Designing a minibinder against a cyclase family protein

The target was a cyclase family protein from environmental samples, possibly a single domain of it. All structures and outcomes here were computed, and none was confirmed by experiment.

Target sequence: MDAPYHFLEKGAKIHEISLKKLVSEAVLIKSKKKNNESVTKIDIQKFEKKHGKIASFSSVIFLTGWQRNLQKDYYFTKNPGLSVSAAKYLASKKISLVGIDSPSIDLGTDSKFSVHQIFAKKGMLIVENLANLEKIKSSKFHLVVLPLKLKNTTGSPVRAIAFVE

Starting binder, 78 residues: MKYVDLNPDGLSEEELAIAILLALAGVAISASKKSISDEEIKKEAQKKVKKFRKENGVDLKKLTIKEVKKHIKFLKEN

The binder's opening strand paired with the target strand around A162 and V164. In the following loop, binder L6 nestled against target L133 and A160 through A162, while binder D5 and D9 formed salt bridges with target R159. The binder's first and third helices covered a largely hydrophobic target surface including L19, L22, V23, L146 and F163.

Step 1. A31H/K76Y changed residues in the first and third helices that had touched target H15 and E16, respectively. This variant was predicted to bind worse and was dropped. It had no reliable pose, so crowding by either new ring was only a guess.

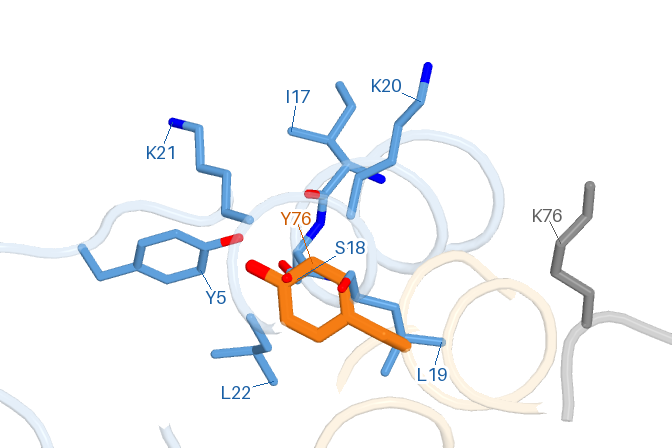
K76Y overlaid on the earlier pose near target S18, L19 and K20, with the old side chain gray, the new one orange and target residues blue. Dashes in these pictures mark polar contacts in a single prediction; some don't hold up in repeat predictions, and the text doesn't count them.

Step 2. L6E/L16R replaced the loop leucine lying against target L133 and A160 through A162, and a first-helix leucine that grazed target R159. Introducing them sharply lowered predicted affinity, and the working design stood. No dependable pose emerged. Burying a glutamate among nonpolar groups would be costly, though the new arginine might also have repelled R159.

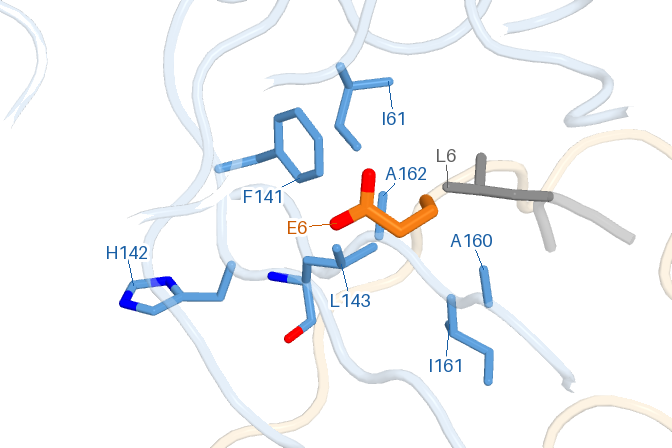
L6E overlaid on the earlier pose near target A160, I161 and A162.

Step 3. I72V shortened a third-helix residue resting on target L19 and V23. Applied to the working design, it was roughly neutral for predicted binding and was not kept. The valine reached only L19, but binder L24 and V68 picked up target V23, and binder K69 formed a salt bridge with target E25. These contacts may have offset the loss.

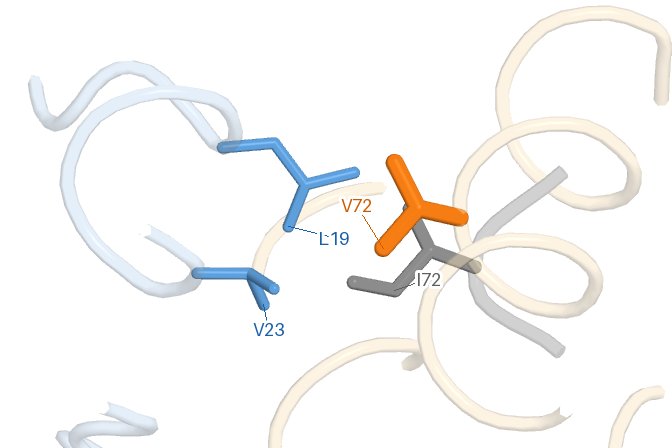
I72V with target L19 and V23.

Step 4. L11Q/S32L changed a loop residue that brushed target R159 and a first-helix residue with no regular partner. The variant was modelled as a weaker binder and set aside. Its placement was uncertain, and the sparse original contacts offered no explanation.

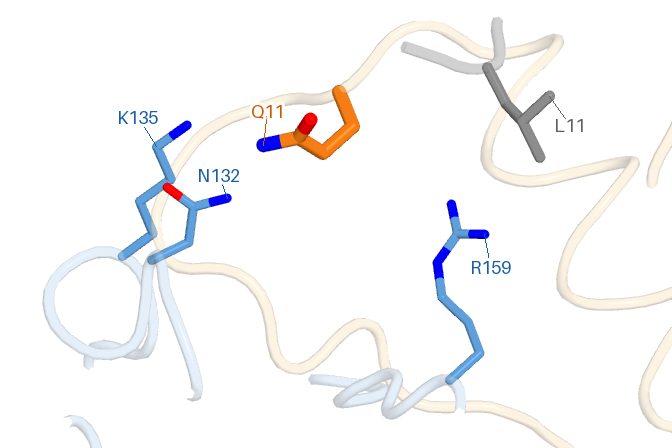
L11Q overlaid on the earlier pose near target N132, K135 and R159.

Step 5. Next came N7L/L75Q. Binder N7 had lain against target R159 and hydrogen-bonded to the backbone of target A160, while binder L75 had no steady contact. Introducing the pair lowered predicted affinity, so it was discarded. The pose was unresolved, but leucine cannot make asparagine's side-chain hydrogen bond, which was one plausible cause.

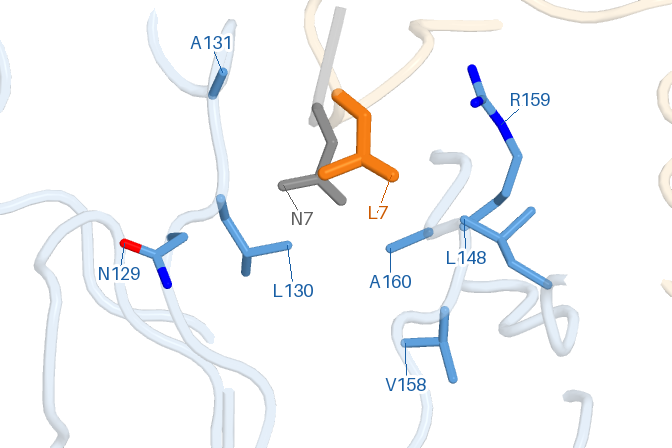
N7L near target V158, R159 and A160.

Step 6. P8L/D9E/L63M changed three loop residues: P8 had skimmed target A131 and N132, D9 had paired with target R159, and L63 had grazed target F163. Together they disfavored binding in the prediction and were not kept. No trustworthy pose resulted. Losing proline's rigidity or lengthening the acidic side chain might have unsettled the loop beside R159.

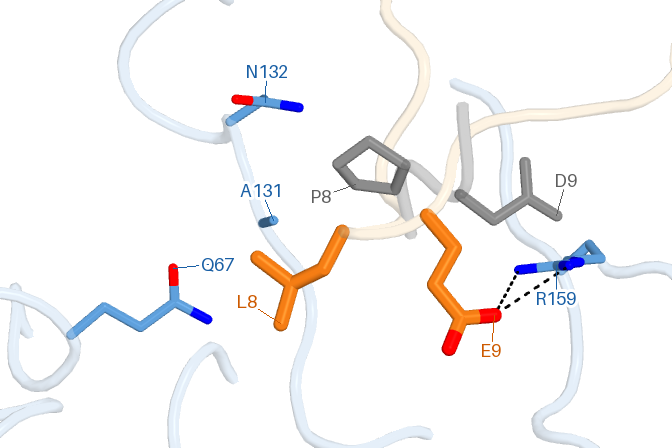
P8L/D9E near target A131, N132 and R159.

Step 7. M1F put an aromatic ring on the first residue, which had only brushed target V164. The variant was expected to bind worse and was dropped. This lone change left no convincing pose, and the faint original contact did not explain why.

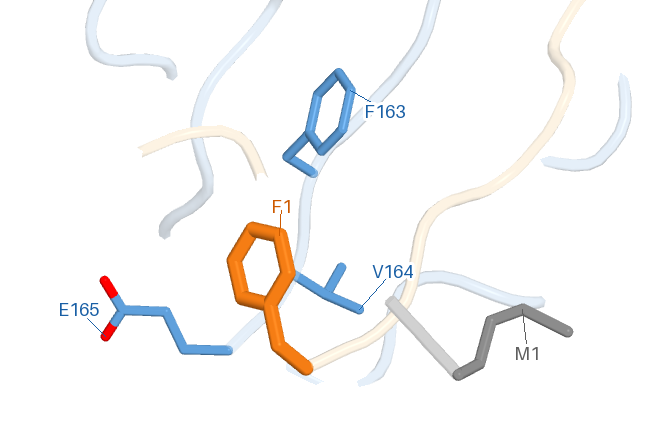
M1F overlaid on the earlier pose near target F163, V164 and E165.

Step 8. Y3M/I72A replaced the strand tyrosine lying on target I161 and F163 and the helix isoleucine on target L19 and V23. Introducing them greatly raised predicted affinity, and this became the working design. M3 kept the tyrosine's partners, while A72 only grazed L19. Binder M1 gained target F163 and binder K69 paired with target E25, although binder V4 lost target N132 and binder L24 lost target L146. Less bulk may have let strand and helix settle together, but neither change was tested alone.

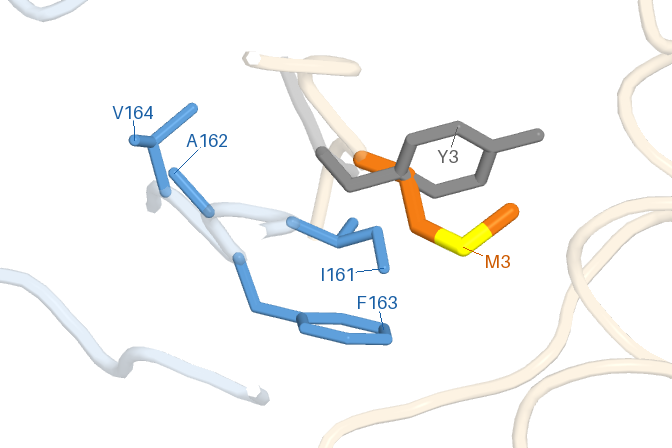
Y3M near target I161 and F163.

Step 9. M3Y/S30K/A31P restored tyrosine where methionine had met target I161 and F163, and changed two first-helix residues beside target H15. Applied to the working design, the trio strongly disfavored predicted binding and was discarded. There was no reliable pose. Proline tends to disrupt helices, so the loss could not be pinned on the tyrosine.

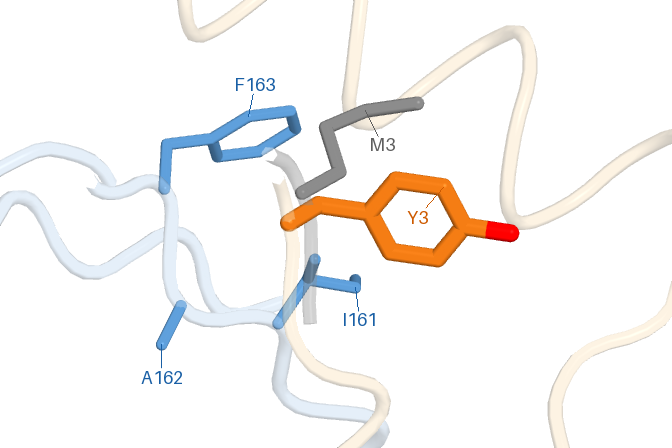
M3Y near target I161, A162 and F163.

Step 10. L16M/I65V changed a first-helix leucine now touching target I161 and a third-helix isoleucine lying against target H142 and F163. This variant was predicted to bind far worse and was dropped. Its pose was uncertain. Valine might have left a gap against F163, though the methionine could also have contributed.

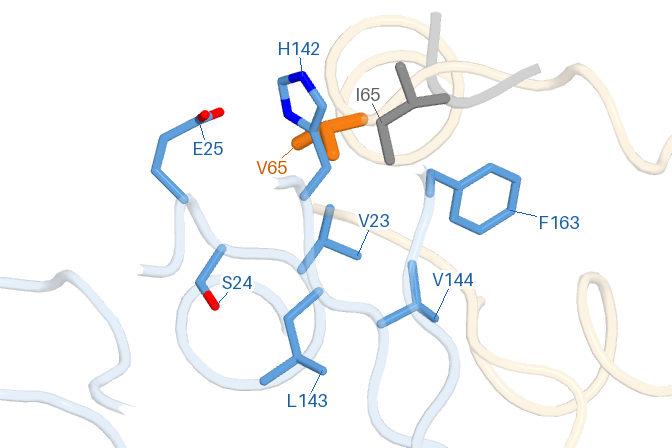
I65V overlaid on the earlier pose near target H142, V144 and F163.

Step 11. L11A trimmed the loop leucine that brushed target R159. Introducing it raised predicted affinity, and it joined the working design. Alanine made the same faint contact, so the interface did not explain the gain. A small side chain may simply have suited this loop better.

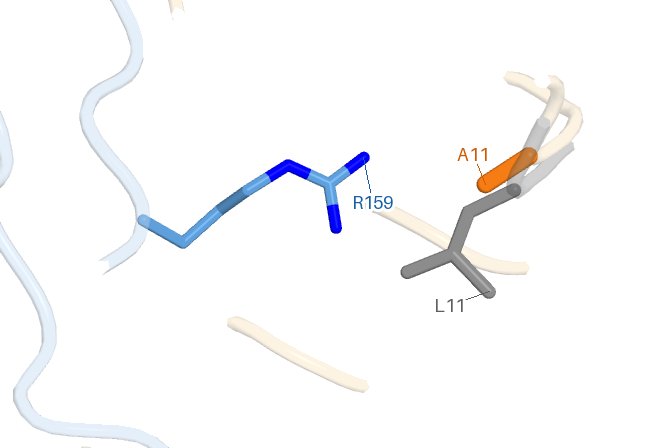
L11A with target R159.

Step 12. A19L/I65V enlarged a first-helix alanine that grazed target L146 and again shortened the isoleucine on target H142 and F163. The pair heavily disfavored modelled binding and was not kept. No dependable pose emerged. A second large loss involving I65V cast suspicion on it, but crowding by the new leucine remained possible.

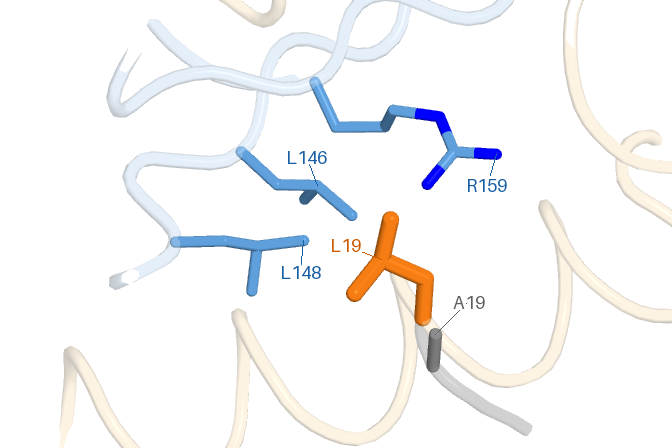
A19L overlaid on the earlier pose near target L146, L148 and R159.

Step 13. V4I/L6Q changed the strand valine beside target K135 and the loop leucine against target L133 and A160 through A162. The variant was computed to bind far worse, and the working design stood. Both positions kept their backbone hydrogen bonds, I4 added target V164, and Q6 lost target I161. As in step 2, a polar group in leucine's nonpolar niche was the likeliest cause, though neither step isolated it.

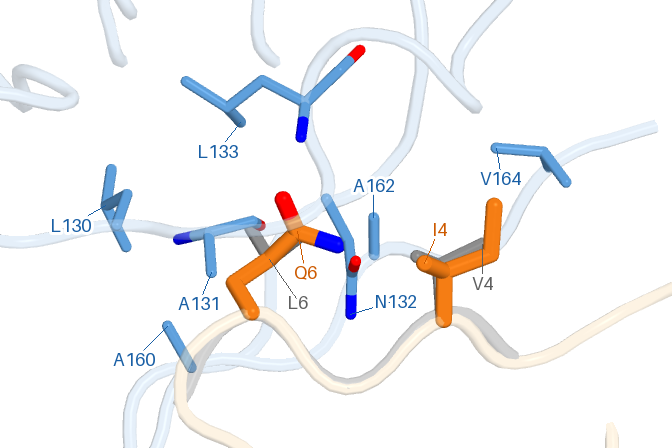
V4I/L6Q near target L133, A160, A162 and V164.

Step 14. A23T/K76E/E77A changed an alanine on target L146, a lysine now resting on target L19, and a glutamate with no steady partner. Introducing them raised predicted affinity, and all three were carried forward. T23 and E76 kept the same partners, and A77 still had none. Binder K2 gained packing on target V164, while binder L16 lost target I161. Threonine may have filled the space by L146 better, but the contacts singled out no cause.

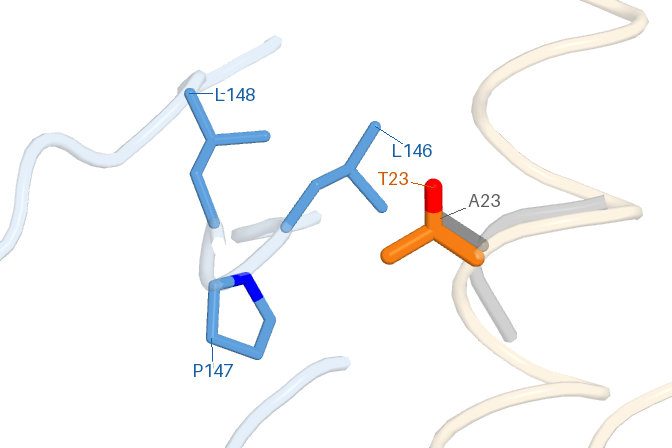
A23T near target L146, P147 and L148.

Step 15. K2H/S30L changed a strand lysine that packed and shared a backbone hydrogen bond with target V164, and a first-helix serine touching target H15. Applied to the working design, the pair favored predicted binding and was kept. H2 preserved the lysine's contacts, while L30 lay against target L150 and K151. That new nonpolar packing was a plausible reason, although histidine may have contributed.

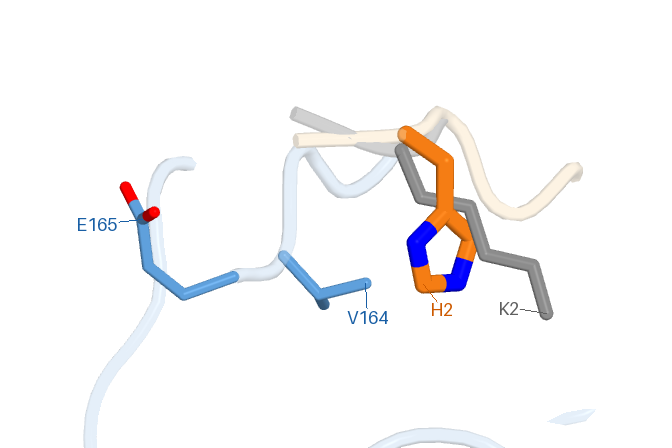
K2H near target V164 and E165.

The best design overall combined K2H/Y3M/L11A/A23T/S30L/I72A/K76E/E77A. It had a confidently modelled interface and was predicted to bind far better than the start.

Final sequence: MHMVDLNPDGASEEELAIAILLTLAGVAILASKKSISDEEIKKEAQKKVKKFRKENGVDLKKLTIKEVKKHAKFLEAN

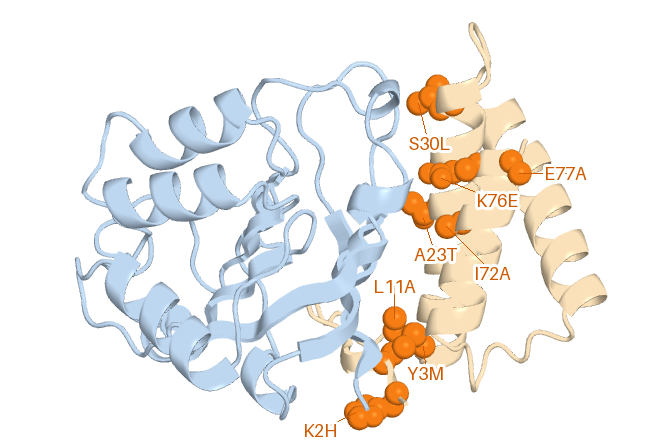
The final complex, with the target pale blue, the binder pale orange and side chains differing from the start as orange spheres.

The predictions favored a binder whose positions 2, 4 and 6 paired backbones with target V164, A162 and A160. Beside that strand, they favored leucine at binder position 6, asparagine at 7 for hydrogen bonding, and aspartates at 5 and 9 facing target R159. Nonpolar side chains at binder M3, I20, L24, V27, I65 and V68 covered the target surface spanning L22, V23, L146, I161 and F163. Around its edge, binder L30 met target L150 and K151, and binder D38 and K69 formed salt bridges with target K151 and E25. Alanine was favored at binder position 11, and at 72 when paired with M3.

The predictions argued against phenylalanine at binder position 1. Less certainly, because these changes never came alone, they also argued against polar residues at 6, leucine at 7, valine at 65 and proline at 31.